User: The target is a translation elongation factor-like protein from Bacteria, possibly just one domain of it. The binder is a nanobody.
Target sequence: MFSEGVRSDQVVGEITHFFPRIQVVVVKMLKGSMRMGDRVRIKGKTTDFTQPVRSMQIESVDVKVVRKGQIIGLKVEQEARVGDKVYKLP
Starting nanobody, the first baseline: QVQLVESGGGLVQAGGSLRLSCAVSGRISKNFIVGWFRQAPGKEREFVAGIPRRYDVSYVADSAKGRFTISRDNAKNSVYLQMDSLKPEDTALYYCAAMQSEKKREDTNPDYQDYWGQGTQVTVSS

Modelled complex:
């Protein structure tokens, strides 16, 4: 892993809902793609953490890859807020 | 005033199906998620499935994947849980809940509290 290996300018989505009781965010995919096992950064005013993508669903079905225009449920490891951005890390 | 009324529970043989309904009366904001939780005797309440008030996005717990489907009928202000391929392990009291998608400093404000139904019993015989 390179020291700069993060391309932090690759925003892929925006959080539209956070459901804290089950630690799931609703993400509207804005560009690019995201797949199971990718590392993502979730960042906003009060939020900044990275995690692997461990669970994603579209309409209650597990998916392995998601792309621009899709709206998904994503399991998160920490608190997030509506309006936070999701960045795909290389 | 928000009220949630579940229906559709009952006794069914393993491999069978049931459809639970949750009628939502009163007004809930677009920031709410409606879903089902269940609690078997001696176990903690667990999430089953949820669907936001807006967006056609739903999320189903691992224990229910491939067998349960959650849906919404906005005209009837109702949310449904279709349960197929039922197993004895699915036996539980099933609760409908309306929960805010985000809590803020006003968490003690009554307008930000969760709403729960009374539950409907599902019993799956082997």
């Amino acid at each position: 892993m390179f020291s700069e290996g993060v391309r932090s300018d690759q925003v892929v989505g925006e959080i539209t809902h956070f459901f804290p009781r089950i630690q799931v965010v609703v993400v509207k995919m804005l560009k690019g793609s995201m797949r199971m096992g990718d590392r993502v950064r979730i960042k906003g005013k009060t939020t900044d953490f990275t995690q692997p993508v461990r669970s994603m669903q579209i309409e209650s079905v597990d998916v392995k890859v998601v792309r621009k225009g899709q709206i998904i449920g994503l399991k998160v490891e920490q608190e997030a807020r509506v309006g936070d951005k999701v960045y795909k890390l290389p | 005033q928000v009220q949630l009324v579940e229906s559709g529970g009952g006794l069914v043989q393993a491999g069978g199906s049931l459809r639970l309904s949750c009628a939502v009366s009163g007004r809930i904001s677009k920031n709410f998620i409606v879903g089902w939780f269940r609690q078997a005797p001696g176990k903690e309440r667990e999430f089953v499935a949820g669907i936001p008030r807006r967006y056609d996005v739903s999320y189903v717990a691992d224990s229910a994947k491939g067998r349960f489907t959650i849906s919404r009928d906005n005209a009837k202000n109702s949310v449904y849980l279709q349960m197929d391929s039922l197993k004895p392990e699915d036996t539980a009291l099933y609760y409908c809940a309306a929960m805010q998608s985000e809590k803020k400093r006003e968490d003690t404000n009554p307008d930000y509290q969760d709403y729960w139904g009374q539950g409907t019993q599902v019993t799956v015989s082997s």
Where does the nanobody sit, and what do the comparisons rest on?

Model: It is modelled on a surface of strands and loops. The target's F19, I22, V24, V26 and I71 give it greasy patches, H17, S55 and S60 offer polar partners, and R21, E59, D62, E79 and R81 carry charge. Binder residues are numbered sequentially along the chain. Everything here is computed: a structure prediction model supplies the poses, and its interface score, not an assay, decides whether a mutant ranks higher or lower.

User: Take D56T/Y59Q/S101T/E102R, two swaps in CDR2 and two in CDR3. What happens?

Model: In the baseline, Y59 lies against the target's V24, Q57 and G73 and hydrogen-bonds S55. S101 touches H17 and E102 touches V82, and both pair with the target through their backbones. D56 only grazes E59. Predicted affinity is lower for the mutant, so the baseline stays. The model settles on no reliable pose, leaving no new contacts to read. Losing the aromatic ring of Y59 may hurt, but four swaps together can't show which matters.

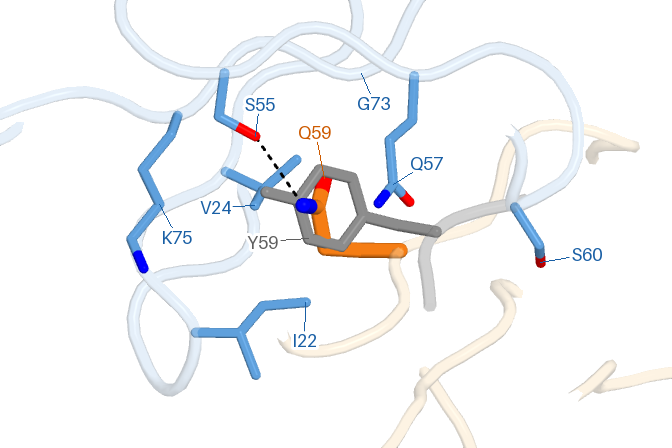
Y59Q, with the old side chain gray, the new one orange and the target's residues blue, including V24, S55, Q57 and G73. Each close-up shows one of several predicted models, with close polar atoms joined by dashes; the text follows the consensus of the predictions, so the two can differ.

User: And S101I/E102R, both in CDR3?

Model: S101 sits by the target's H17, with backbone hydrogen bonds to F18 and F19. E102 pairs with F18 through its backbone and rests on V82. This mutant also has lower predicted affinity, and the baseline is kept. Its pose is too uncertain to give new contacts. One possible reason is charge: E102R brings a positive side chain to a region that already holds the target's R81. The swaps are not separated, though.

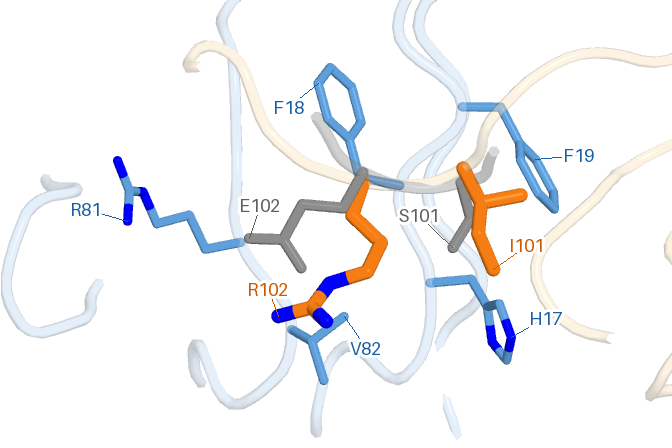
S101I and E102R near the target's H17, F18, F19, R81 and V82.

User: What about I33M/V57L, one swap in CDR1 and one in CDR2?

Model: I33 packs against the target's F19, while V57 covers V26, I71 and I72. Predicted affinity is higher, and this mutant becomes the baseline. M33 keeps F19 and adds I22, and L57 holds the same three residues as before. Elsewhere, F37 now meets R21 and I22, and R54 meets H17. Longer greasy side chains probably suit these greasy patches, though the pair can't be split.

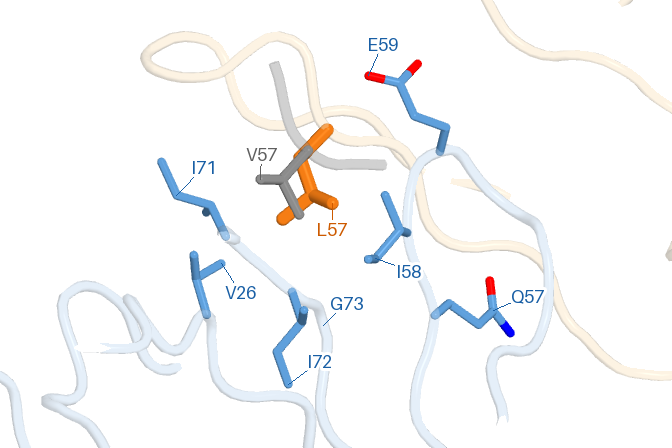
V57L beside the target's V26, I71 and I72.

User: Now F32W/Y55I/D56F/R105Y, across all three CDRs?

Model: Y55 is the main contact of the four, touching the target's H17, V26 and I71. F32 only brushes F19, D56 brushes E59 and R105 brushes R81. The mutant's predicted affinity is much lower, so the baseline is unchanged. No dependable pose emerges. Larger rings at 32 and 56 may crowd the edges of the interface, but any of the four could be responsible.

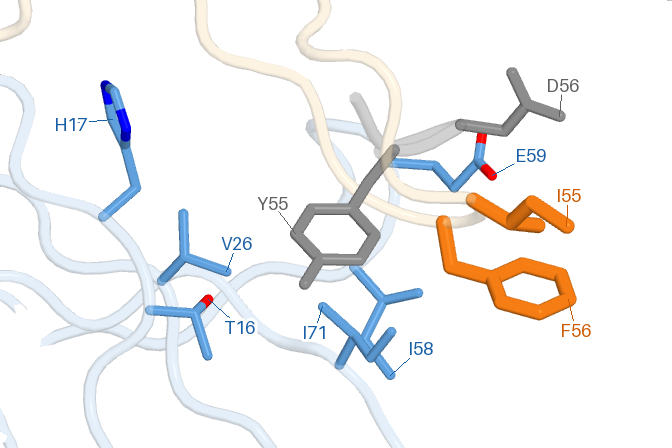
Y55I and D56F near the target's H17, V26, E59 and I71.

User: P52I is a single CDR2 swap. Does it matter?

Model: P52 rests on the target's F19. With isoleucine there, predicted affinity is higher, and the mutant is the new baseline. I52 still packs on F19. Nearby, N31 gains a hydrogen bond and packing with H17, while R54 lets go of H17. Isoleucine is a larger greasy side chain than proline, which plausibly suits the phenylalanine.

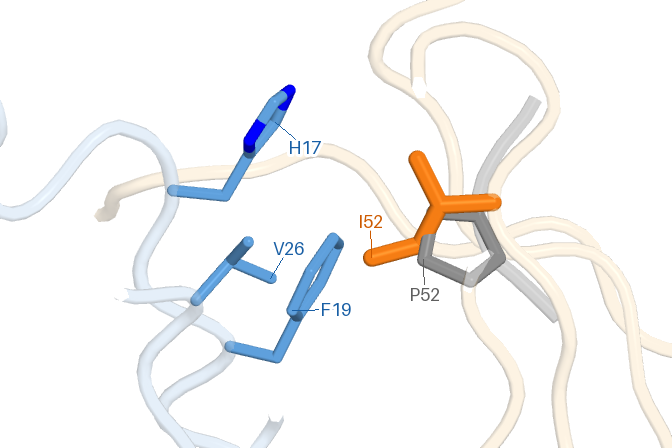
P52I near the target's H17, F19 and V26.

User: How does N31M/Y59R, in CDR1 and CDR2, compare?

Model: N31 hydrogen-bonds and packs on the target's H17. Y59 spans V24, Q57 and G73 and hydrogen-bonds S55. Predicted affinity falls steeply, and the baseline stays. The predicted pose is not trustworthy, so new contacts can't be listed. Y59R would put a positive charge beside greasy V24, a likely problem, although N31M may contribute.

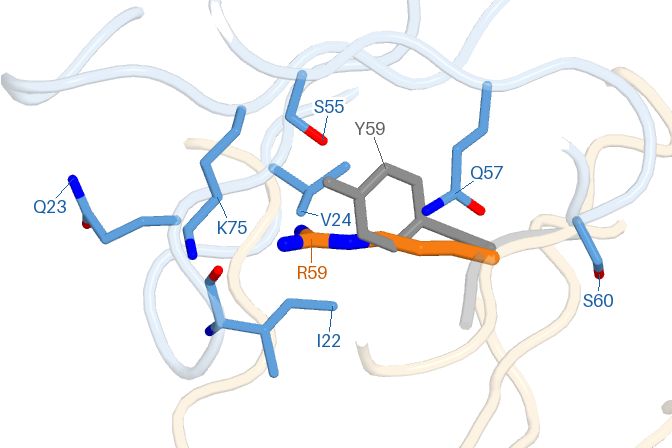
Y59R laid onto the earlier design's pose, near the target's V24, S55, Q57 and K75.

User: And Q100D, alone in CDR3?

Model: Q100 merely grazes the target's F18 and F19. Predicted affinity is essentially unchanged, so the baseline is kept. D100 grazes the same two residues. A side chain this marginal to the contact probably has little influence, even when it gains a negative charge.

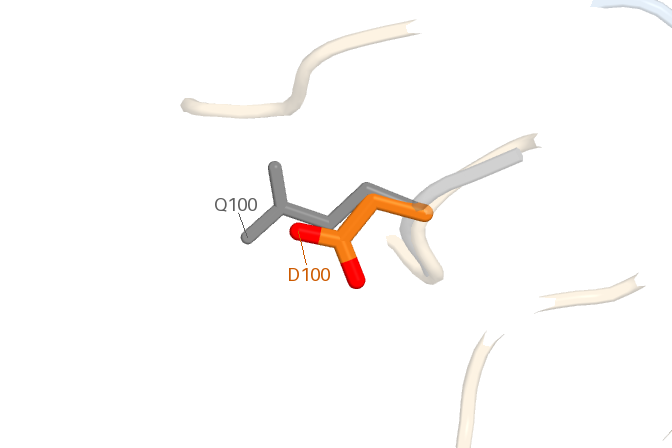
Q100D, with no target residue close enough to be drawn.

User: What do L57P/Y59I do, both in CDR2?

Model: L57 packs on the target's V26, I71 and I72. Y59 covers V24, Q57 and G73, with its hydrogen bond to S55. The mutant comes out with far lower predicted affinity, and the baseline stands. Again the model offers no firm pose. Isoleucine at 59 is still greasy but has no polar group to hydrogen-bond S55, which may be part of the loss. L57P could equally be to blame.

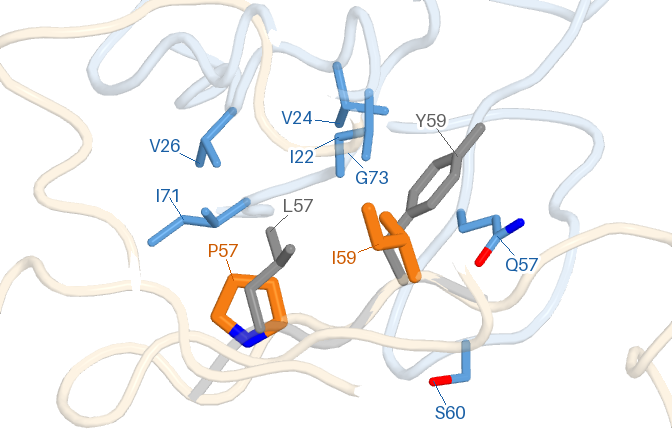
L57P and Y59I laid onto the earlier design's pose, near the target's V24, V26, Q57, I71 and G73.

User: Y55R changes CDR2 by itself. What then?

Model: Y55 packs on the target's T16, H17, V26 and I71. Predicted affinity is much lower, and the baseline remains. The pose is unreliable, but with only one swap the loss belongs to Y55R. The likely reason is a positive charge placed against a partly greasy patch.

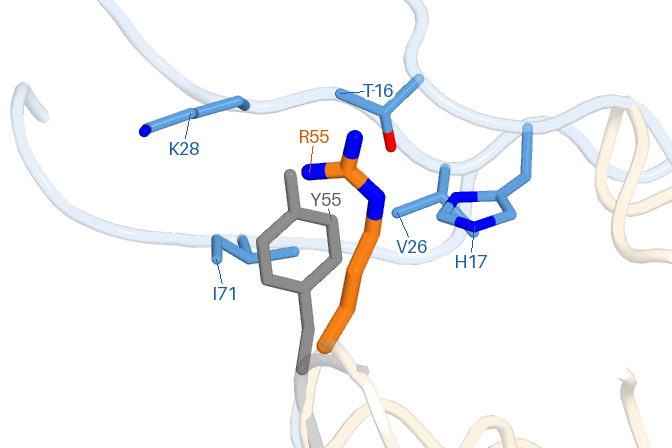
Y55R laid onto the earlier design's pose, near the target's T16, H17, V26, K28 and I71.

User: Consider N31Y/M33W/R54Y/S101W, which brings in four aromatic residues.

Model: N31 hydrogen-bonds the target's H17, and M33 packs on F19 and I22. S101 touches H17 and F19, and its side chain hydrogen-bonds the backbone of F18. R54 just reaches H17. Predicted affinity drops sharply, so the baseline doesn't move. There is no settled pose to inspect. Too much bulk is the plausible cause, especially where a small serine becomes tryptophan, but the swaps are not tested apart.

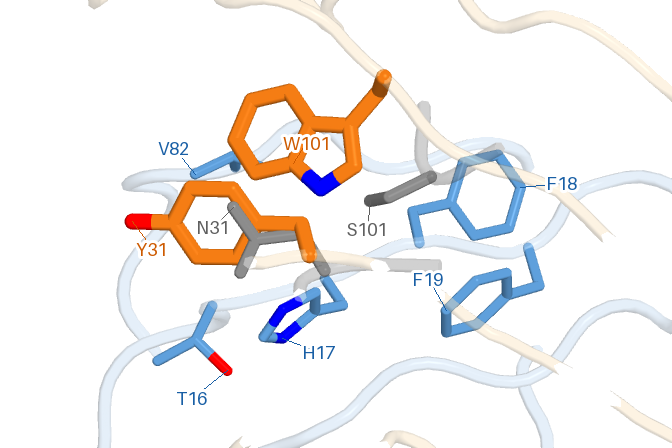
N31Y and S101W laid onto the earlier design's pose, near the target's H17, F18, F19 and V82.

User: Next, R53W/Y55S/L57I/D114L, three in CDR2 and one in CDR3?

Model: Y55 covers the target's T16, H17, V26 and I71, and L57 covers V26, I71 and I72. D114 forms a salt bridge with R21, while R53 has no lasting contact. Predicted affinity is higher, and this mutant becomes the baseline. I57 keeps V26 and I71, L114 only skims R21, and neither W53 nor S55 holds the target steadily. The backbones of K30 and Y59 gain hydrogen bonds to H17 and S60, N31 loses H17, and D56 now sits near the like-charged E59. The contacts don't clearly explain the gain, since a salt bridge and a tyrosine's packing are given up.

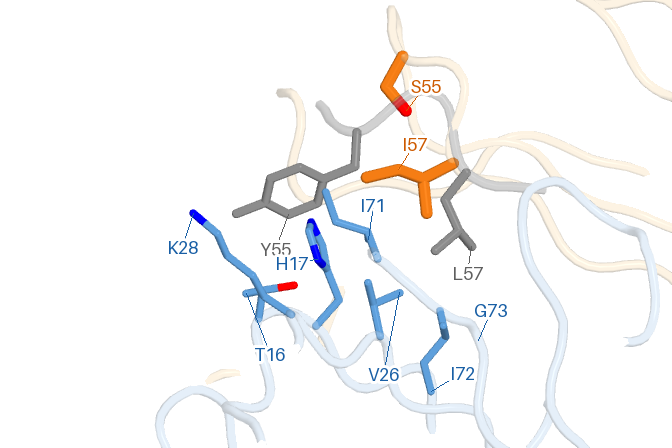
Y55S and L57I near the target's T16, H17, V26 and I71.

User: What of P110G, a lone swap in CDR3?

Model: P110 has no steady contact with the target. Even so, predicted affinity is much lower, and the baseline is retained. G110 makes no steady contact either, but three others vanish: K30's backbone bond to H17, S101's bond to the backbone of F18, and W116's packing on R21. Glycine is far more flexible than proline, so the loop may lose its shape.

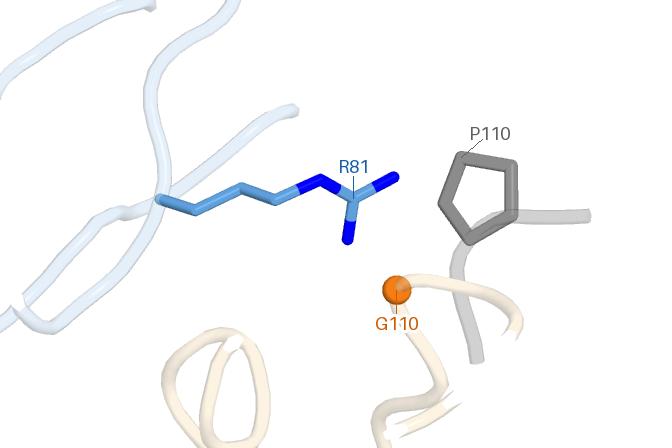
P110G, with the old binder laid onto the new pose, near the target's R81.

User: And D56G/R105D, in CDR2 and CDR3?

Model: D56 lies near the target's E59, two negative charges together. R105 forms a salt bridge with E79 and packs on R81. The mutant has far lower predicted affinity, so the baseline holds. Neither new residue keeps a steady contact, and K30, S58 and M99 lose bonds or packing to H17, S60 and R21. R105D probably matters, because it faces E79 with a like charge, but D56G is not ruled out.

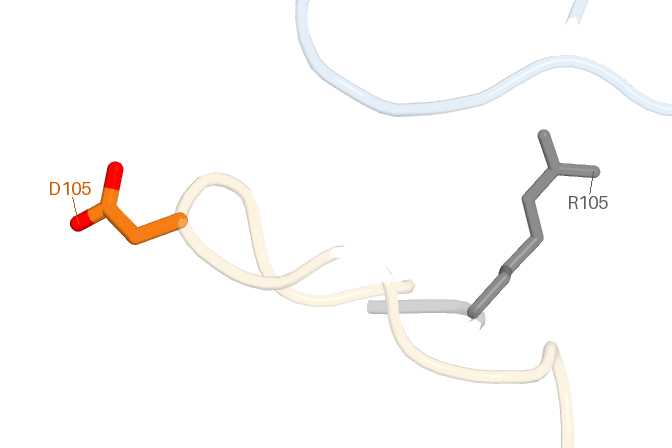
R105D, with the old binder laid onto the new pose and no target residue close enough to be drawn.

User: How about M99L/P110G, both in CDR3?

Model: M99 packs on the target's R21 and I22, and P110 has no steady contact. Predicted affinity is again much lower, and the baseline stays. L99 only brushes F19, G110 brushes E79, and W116 loses R21. P110G alone already gives a large drop, so it could account for this one. What M99L does by itself is unknown.

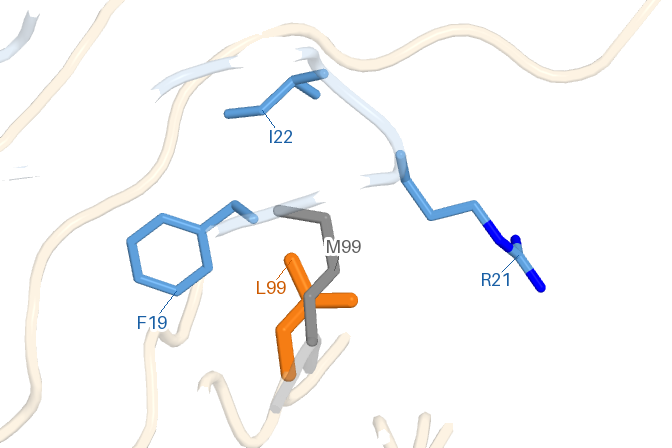
M99L near the target's F19, R21 and I22.

User: N31S/Y112K pairs a CDR1 swap with a CDR3 swap. Which way does it go?

Model: N31 now barely reaches the target's H17 and F19, while Y112 packs on P20. Predicted affinity is higher, making this mutant the baseline. S31 brushes the same two residues, and K112 has no steady contact. Nothing in the contacts accounts for the gain, and the two swaps can't be told apart.

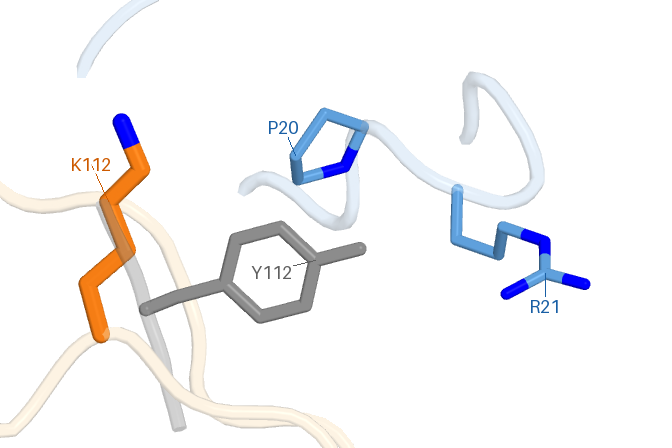
Y112K near the target's P20 and R21.

User: Then K30E/D56E/S58N/Y59D, in CDR1 and CDR2?

Model: K30's backbone bonds to the target's H17. S58 hydrogen-bonds S60 through both backbone and side chain. Y59 packs on V24, Q57 and G73, with bonds to S55 and S60, and D56 sits near E59. Predicted affinity is much lower, and the baseline is kept. The model reaches no convincing pose. Y59D swaps a ring for a negative charge beside V24, a likely fault among four changes.

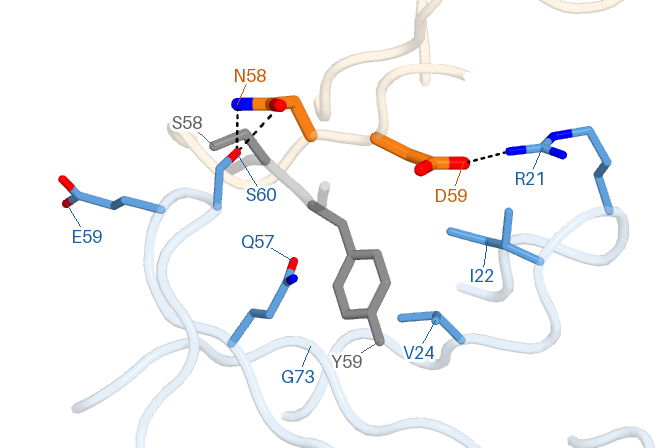
S58N and Y59D near the target's V24, Q57, E59, S60 and G73.

User: Q100S, on its own in CDR3?

Model: Q100 grazes the target's F18 and F19. Predicted affinity barely differs, so the baseline stays. S100 grazes the same pair. A smaller polar side chain seems as acceptable as the original, probably because so little depends on it.

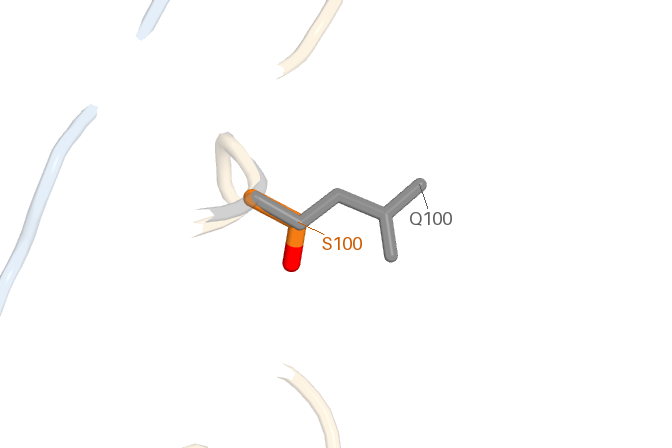
Q100S, with no target residue close enough to be drawn.

User: And S101T/E102N, also in CDR3?

Model: S101 packs on the target's H17 and F19, and its side chain hydrogen-bonds the backbone of F18. E102 pairs with F18 through its backbone and touches P20. Predicted affinity is about the same, and the baseline is not replaced. T101 keeps all of its contacts and adds V82. N102 only skims F18 and V82, while P110 picks up P20. Threonine is still small and has a hydroxyl, which may be why it fits, with gains and losses roughly balancing.

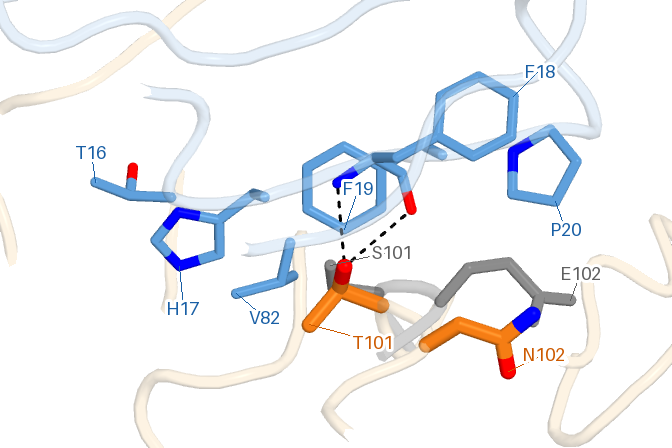
S101T and E102N near the target's H17, F18, F19, P20 and V82.

User: Which design is best overall?

Model: The N31S/Y112K mutant, which also carries I33M, P52I, R53W, Y55S, V57I and D114L relative to the start. Its predicted affinity is much higher than the starting design's, and its modelled interface is confident.
Best design: QVQLVESGGGLVQAGGSLRLSCAVSGRISKSFMVGWFRQAPGKEREFVAGIIWRSDISYVADSAKGRFTISRDNAKNSVYLQMDSLKPEDTALYYCAAMQSEKKREDTNPDKQLYWGQGTQVTVSS

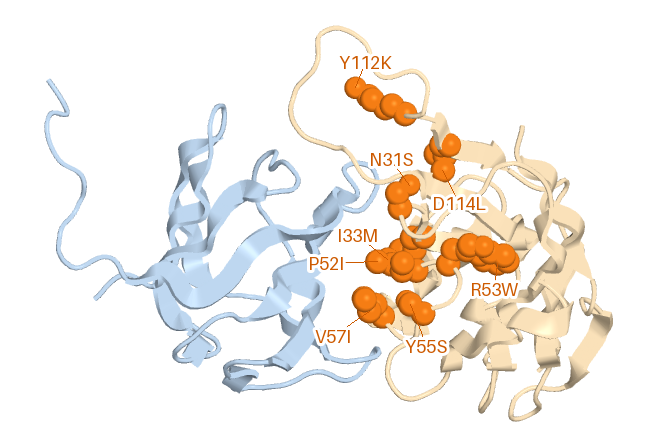
The whole complex, target pale blue and binder pale orange, with the side chains that differ from the start as orange spheres.

User: So what does this target want from a binder?

Model: The predictions favor greasy side chains over its greasy patches: methionine at 33 for F19 and I22, isoleucine at 52 for F19, and a branched aliphatic at 57 for V26 and I71. F37, F47, M99 and W116 add cover around R21 and I22.

Keep Y59. Glutamine, arginine, isoleucine and aspartate there all appear in mutants with lower predicted affinity, though never alone. S58 bonds S60, and K65 pairs with D62. Position 101 favors a small side chain with a hydroxyl: threonine is tolerated, while isoleucine and tryptophan occur only in weaker-ranked combinations. At 102, asparagine is tolerated alongside threonine, but arginine is suspect.

R105 suits E79, and both mutants that replace it rank far lower, each with other changes. Avoid arginine at 55 and glycine at 110, the two clearest warnings because each fails alone. Position 100 is forgiving. Serine at 31 and 55, tryptophan at 53, lysine at 112 and leucine at 114 come with gains, but only in groups, so their separate value remains open.